User: The target is the plasmid stabilization system protein from Flavobacterium psychrophilum.

Target sequence: MKHELIIKEEASLEIIESYLFYESKSIGLGERFLNNPDDYFNRIQNFPEHYQIKRKPYREAFVKKFPFVIVYEISENEVIVYAVFHSSRNPSEKP

Starting antibody Fv, numbered sequentially along each chain: VH: EVQLVQSGAEVKKPGESLKISCKGSGYTFTDYIIGWVRQMPGKGLEWMGDINPDFSKTYYSEKFKVQVTISADKSISTAYLQWSSLKASDTAMYYCARDEGRGGIGMDYWGQGTLVTVSS VL: DIVMTQTPLSLSVTPGQPASISCRSSQSLEKMRGNDRLHWYLQKPGQSPQLLIYEASNRYEGVPDRFSGSGSGTDFTLKISRVEAEDVGVYYCMQMDALEDTFGQGTKVEIK

Here is the predicted structure of the unmutated complex.
Amino acid sequence: MKHELIIKEEASLEIIESYLFYESKSIGLGERFLNNPDDYFNRIQNFPEHYQIKRKPYREAFVKKFPFVIVYEISENEVIVYAVFHSSRNPSEKP
Amino acid sequence: EVQLVQSGAEVKKPGESLKISCKGSGYTFTDYIIGWVRQMPGKGLEWMGDINPDFSKTYYSEKFKVQVTISADKSISTAYLQWSSLKASDTAMYYCARDEGRGGIGMDYWGQGTLVTVSS
Amino acid sequence: DIVMTQTPLSLSVTPGQPASISCRSSQSLEKMRGNDRLHWYLQKPGQSPQLLIYEASNRYEGVPDRFSGSGSGTDFTLKISRVEAEDVGVYYCMQMDALEDTFGQGTKVEIK
């Protein structure tokens, strides 16, 4: 059973900022970045308990190749994404 | 102990196909990216591409993306580098390396290398 | 793609003397946040490459403290405070900031 995916505004803005950053490095790189979180979102929707709880109730999925962590929670039939957090940031800045 | 063990040296003729392997052990294979690096005789290191075996998602250097195929079989913790038609210019040492995938620590464990010789 | 340029390409050093290797990127490796994805590797004769420095300045586990890395953006430096015989080999910088990872040309370090 596929959970409903809810992406909070702050997480959406972080995705947009990351797109712009990578596109500035090389034309088309922003698009390739965008495809990576989608794999993880799909995994999380279908298998929400797949990734480890790092700090209750939050789970973290590390986006390979791009240094980002998806911070999310399971609430009933929903997966709530709070952050697409750059892994080099101070961990205390996580939700 | 983390290990990357590559298949043995190959001596081939131009036009032949080849598939070399890189088997990871001592860690969870799907948690890491496997990269392939070429070193031509007497030359430097060249990144060819990599694969995230969890999703079978590959990334290629523009130079290599039409020359080789990168794949993985996560059920046996093995990544592959493949040519459909070898050229003499493919003569090189080929390394696989494990990348944490966070982009922070780099390629921390390397295979022993596979020497591929392509000659008439 | 990001071109990494190393200087010098070859370095002959008297044992016990310092060595310095420069690595320059064609584009800034500065992240939105966090450390630059610039790494240094050593390939000793007949061996696979080994990681020395990650994220410009962090020594990998087991690397002697005579190795240090510095720099940011486009200019990076690897320093060996006192070169020893076991440090002979080819040193590579590598950027892993984007999908296309790239190595510098390498710097061969020899003992004189």

All structures and binding outcomes here come from computation, not experiment.

What does light D97→I do?

Model: Light D97, in CDR-L3, forms a salt bridge with target K25. The edit is predicted to impair binding. The variant has no reliable pose, but losing the charge pair is a likely cause in this parent sequence.

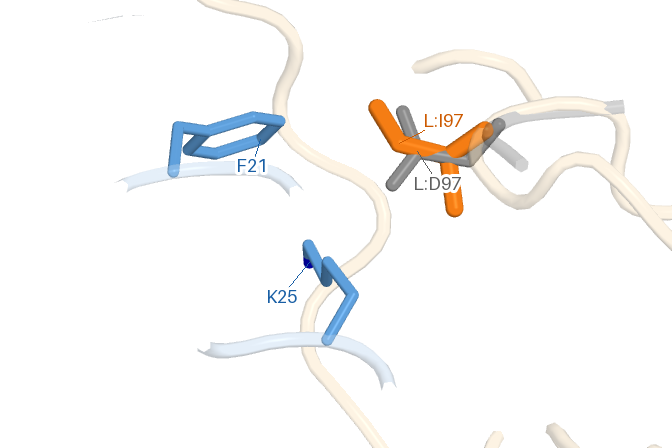
Light D97→I overlaid on the parent pose near target F21 and K25, with the old side chain gray, the new one orange and target residues blue. Each close-up shows one of several predicted models, with close polar atoms joined by dashes; a bond that most other predictions lack is treated as absent in the text.

User: What about light L99→W?

Model: Light L99, in the same loop, rests against target L29, R32, K65 and F66, with a backbone hydrogen bond to K65. Tryptophan underperforms in silico. Its placement is uncertain, but it may be too bulky for this site.

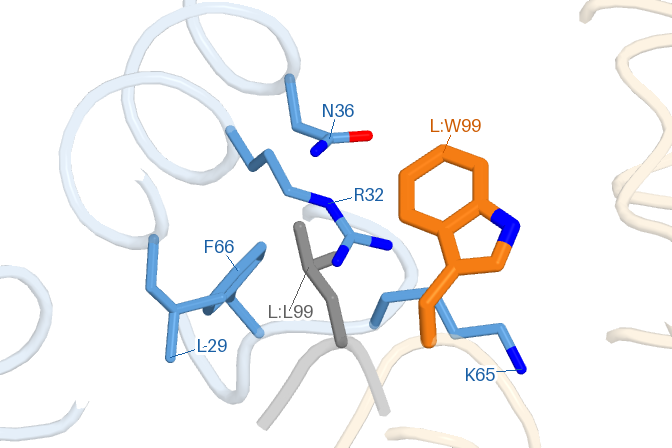
Light L99→W with target L29, R32, N36, K65 and F66.

User: And heavy F55→E?

Model: Heavy F55, in CDR-H2, lies against target D39, Y40 and R43. The predicted effect is negative, and no dependable pose emerges. Glutamate probably sacrifices the ring's packing and may repel target D39.

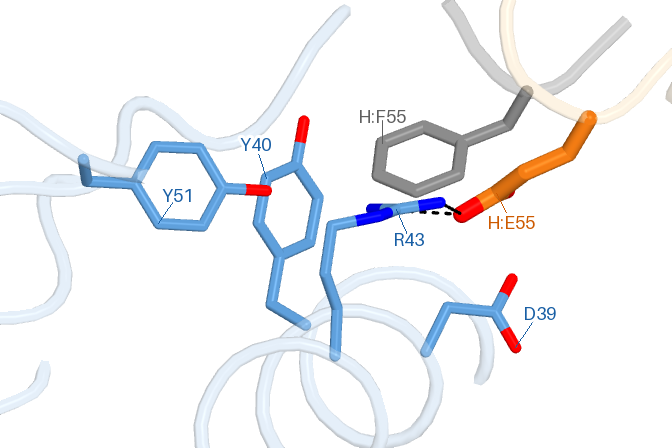
Heavy F55→E with target D39, Y40, R43 and Y51.

User: How does light D97→Q fare?

Model: This replaces the aspartate paired with target K25 and gives a predicted loss. The new contacts are unclear, but glutamine cannot form a salt bridge, so polarity alone seems insufficient here.

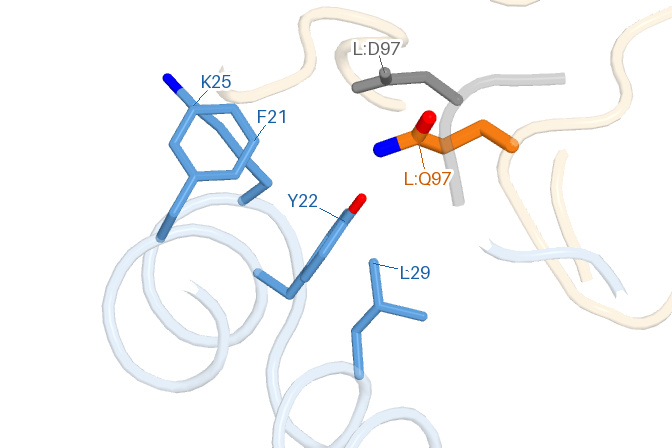
Light D97→Q with target F21, Y22, K25 and L29.

User: What happens with heavy Y59→D?

Model: Heavy Y59, in CDR-H2, hydrogen-bonds to target N36 and leans on K65. The edit is predicted to destabilize the complex. The geometry is unresolved, though aspartate plausibly lacks the reach and surface for those contacts.

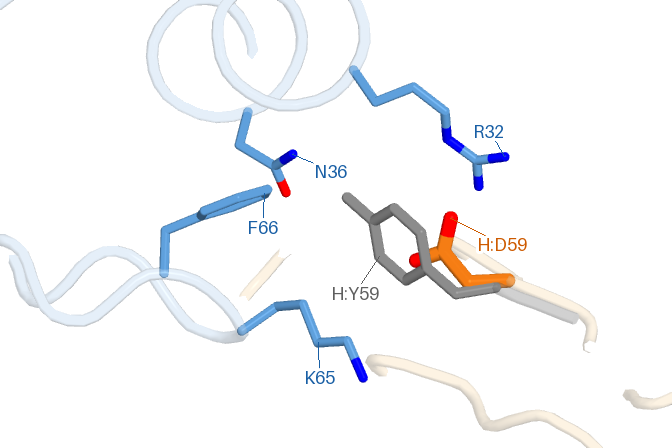
Heavy Y59→D overlaid on the parent pose, with target R32, N36, K65 and F66.

User: And heavy I33→S?

Model: Heavy I33, in CDR-H1, sits against target K64 and K65. Serine underperforms in silico, with no trustworthy pose. Lysines have long hydrocarbon stems, which a small polar residue probably covers poorly.

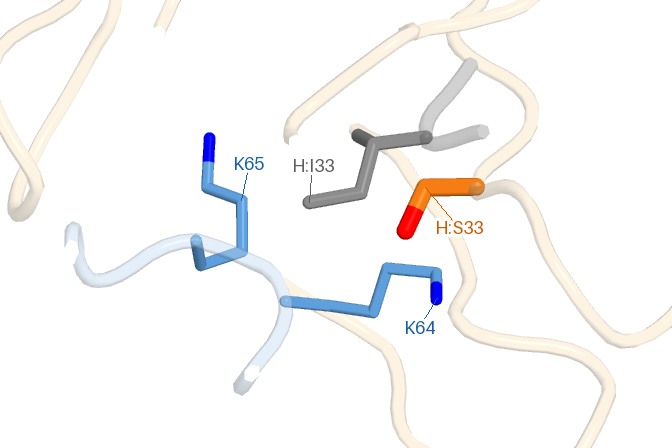
Heavy I33→S with target K64 and K65.

User: What does heavy F55→M do?

Model: It removes the ring lying against target D39, Y40 and R43, and is predicted to impair binding. Methionine cannot be placed reliably. Since it loses despite being hydrophobic, the flat aromatic shape may be what matters.

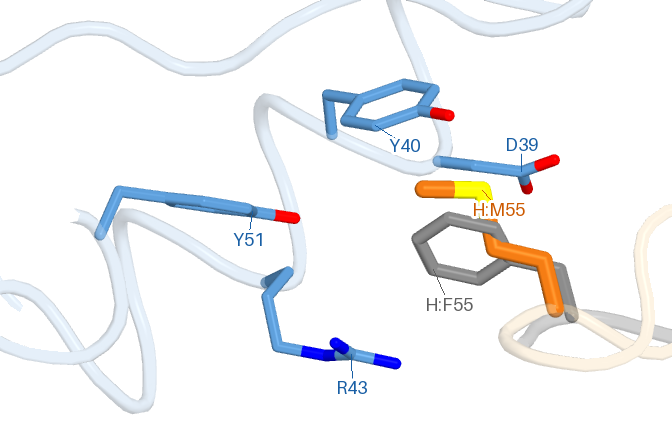
Heavy F55→M overlaid on the parent pose, with target D39, Y40, R43 and Y51.

User: How about heavy G101→I?

Model: Heavy G101, in CDR-H3, only grazes target V63, K64 and K65. The trial gives a predicted loss and an uncertain pose. A branched side chain may crowd the target or restrict a bend that glycine allows.

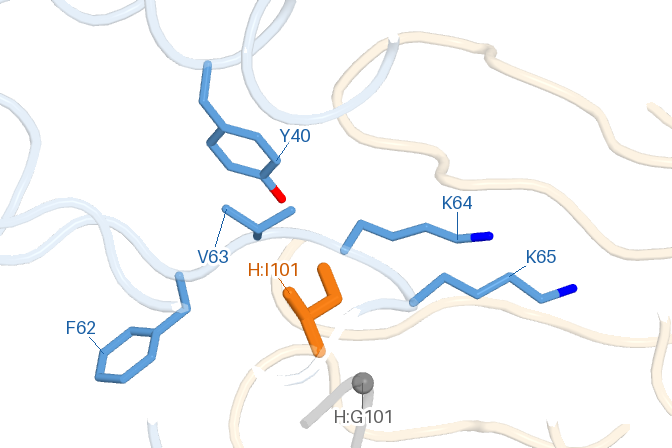
Heavy G101→I with target Y40, F62, V63, K64 and K65.

User: And light A98→I?

Model: Light A98, in CDR-L3, brushes target L29 and K65. The predicted effect is negative. No convincing arrangement emerges, but there may be little room for a larger side chain.

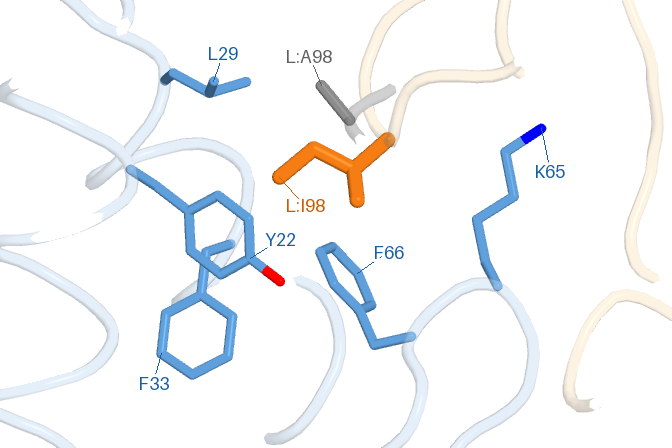
Light A98→I with target Y22, L29, F33, K65 and F66.

User: What about light E55→Y?

Model: Light E55, in CDR-L2, has no consistent contact with the target. The edit is predicted to destabilize the complex. The pose is unresolved, and the contacts do not explain the loss. The starting design remains the parent sequence.

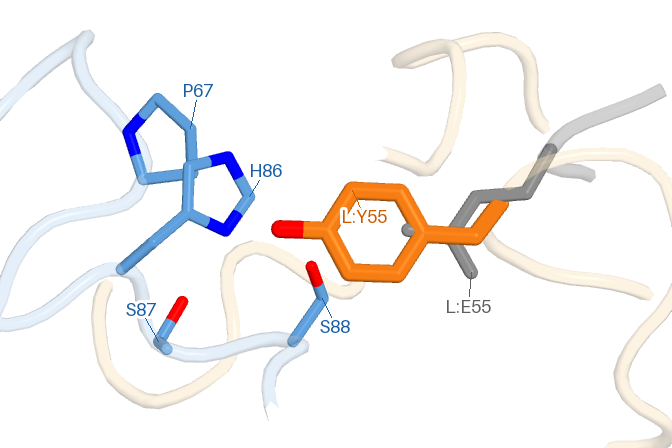
Light E55→Y with target P67, H86, S87 and S88.

User: How does heavy N52→D fare?

Model: Heavy N52, in CDR-H2, hydrogen-bonds to target Y40. The edit is predicted to improve binding and enters the parent sequence. The pose shifts, and heavy D52 lies against target K64, forming a salt bridge. That lysine also gains a bridge to heavy D54, and its backbone hydrogen bond switches from heavy D31 to heavy T30. Heavy D50 gains a bridge to target R32, while heavy Y59 loses target N36 and K65. The added charge pairing probably outweighs the losses.

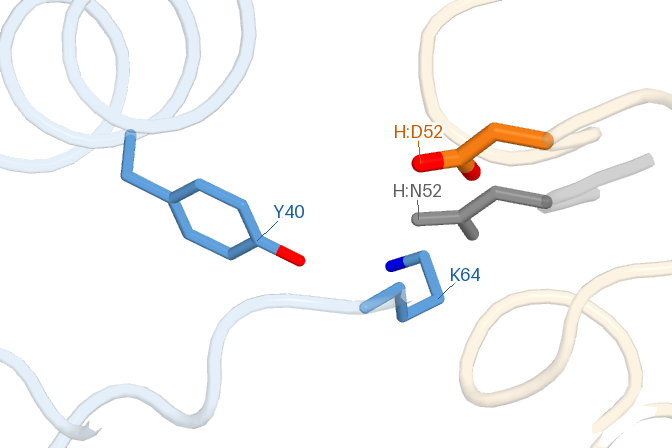
Heavy N52→D with target Y40 and K64.

User: And light K31→D?

Model: Light K31, in CDR-L1, skims target F21, P67, H86 and S88. The variant outperforms in silico and becomes the parent sequence. Aspartate only grazes target F21 and H86, but the pose shifts. Light M32 trades target E17 for F68, and light R33 moves away from target R89. Relief of that repulsion between arginines may explain the gain.

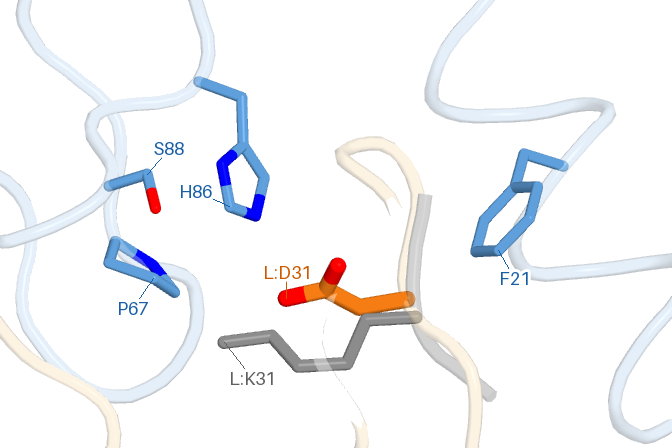
Light K31→D with target F21, P67, H86 and S88.

User: What does light D97→I do in this parent sequence?

Model: Light D97 now both rests against target K25 and forms a salt bridge with it. The predicted effect is about neutral, and aspartate stays. Isoleucine just brushes target Y22 and K25. Light E30 loses its backbone hydrogen bond to target K25, while light M32 regains target E17. The bridge seems less important than before, perhaps because the two retained edits support the complex elsewhere.

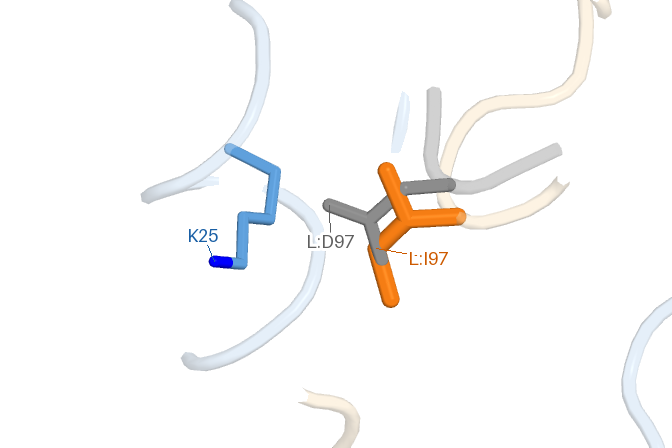
Light D97→I with target K25.

User: What about heavy R102→I?

Model: Heavy R102, in CDR-H3, lies against target F62. Predicted binding is essentially unchanged, so the edit is not kept. Isoleucine meets target F66 and forms a backbone-to-backbone hydrogen bond with K65, while heavy K57 loses its hydrogen bond to the backbone of target N35. These changes may cancel.

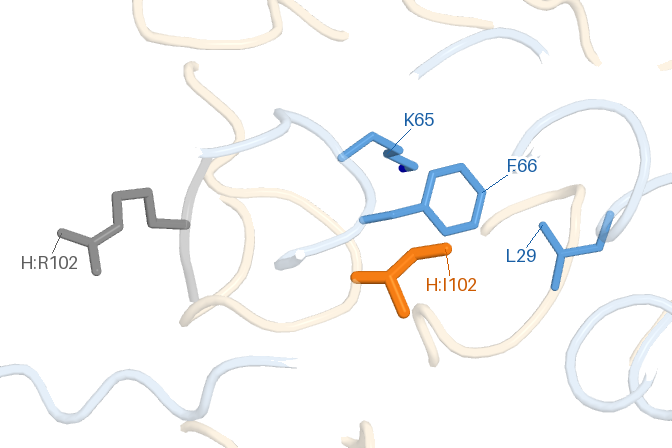
Heavy R102→I, with the old binder overlaid on the new pose, near target L29, K65 and F66.

User: And heavy R102→Y?

Model: This replaces the same arginine beside target F62. The variant performs about equally in silico, and the parent sequence stands. Tyrosine keeps that contact and adds a backbone hydrogen bond to target S87, but heavy K57 again loses target N35. The position apparently does not need a positive charge.

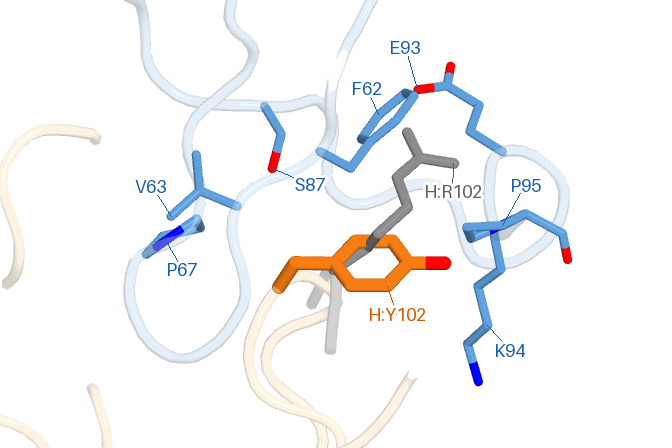
Heavy R102→Y with target residues including F62, V63, P67 and S87.

User: How does light A98→G fare?

Model: Light A98 now makes only slight contact with target L29. The edit gives a predicted gain and is carried forward. Glycine just brushes target S26 and L29, which does not explain the result. Given the loss with isoleucine, less bulk or more backbone freedom may help the loop settle.

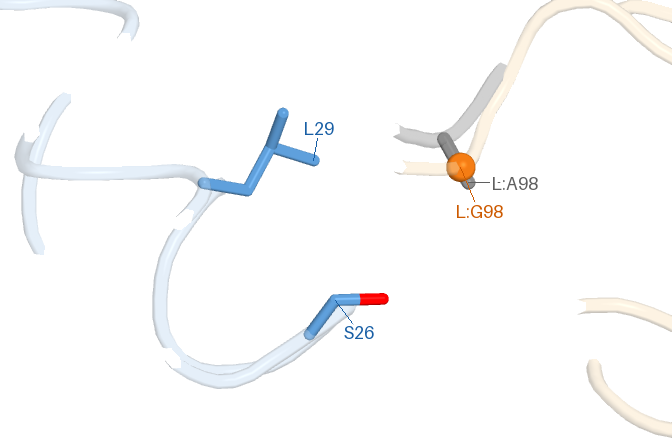
Light A98→G with target S26 and L29.

User: Which design ranks best, and what does this target want from a binder?

Model: The best design combines heavy N52→D, light K31→D and light A98→G. It far outperforms the start in silico, with moderate confidence in its predicted interface.

Best sequence: VH: EVQLVQSGAEVKKPGESLKISCKGSGYTFTDYIIGWVRQMPGKGLEWMGDIDPDFSKTYYSEKFKVQVTISADKSISTAYLQWSSLKASDTAMYYCARDEGRGGIGMDYWGQGTLVTVSS VL: DIVMTQTPLSLSVTPGQPASISCRSSQSLEDMRGNDRLHWYLQKPGQSPQLLIYEASNRYEGVPDRFSGSGSGTDFTLKISRVEAEDVGVYYCMQMDGLEDTFGQGTKVEIK

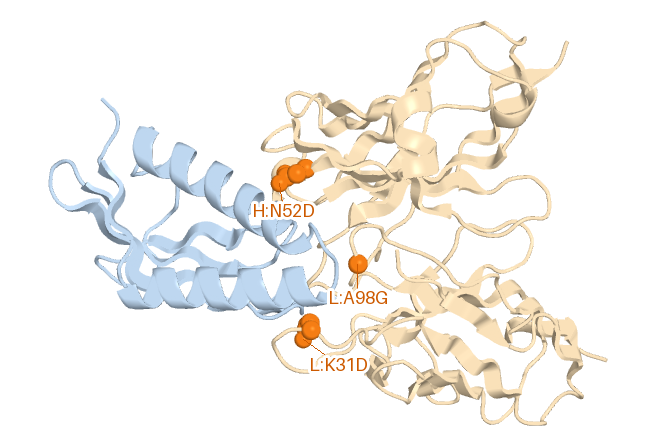
The whole final complex, with the target pale blue, the binder pale orange and side chains that differ from the start as orange spheres.

The predictions favor an acidic CDR-H2 facing the target's basic residues: heavy D50 pairs with target K65, heavy D52 with K64, and heavy D54 with R43 and K64. Heavy K57 supplies the opposite charge for target D39.

Around these pairs, they favor hydrophobic heavy I33 on target K64 and K65, aromatic heavy F55 against target D39, Y40 and R43, and heavy Y59 reaching target R32, N36 and K65. In the final model, light M32 lies among target F21, Y22 and F68, and light L99 meets target S26, L29 and R32.

Aspartate is preferred to lysine at light 31, and glycine suits light 98 and heavy 101. Light D97 pairs with target K25, though its value depends on the surrounding sequence, while heavy 102 accepts arginine, isoleucine or tyrosine.

The predictions argue against added bulk at heavy 101, light 98 or light 99, serine at heavy 33, tyrosine at light 55, and removing the rings at heavy 55 and 59.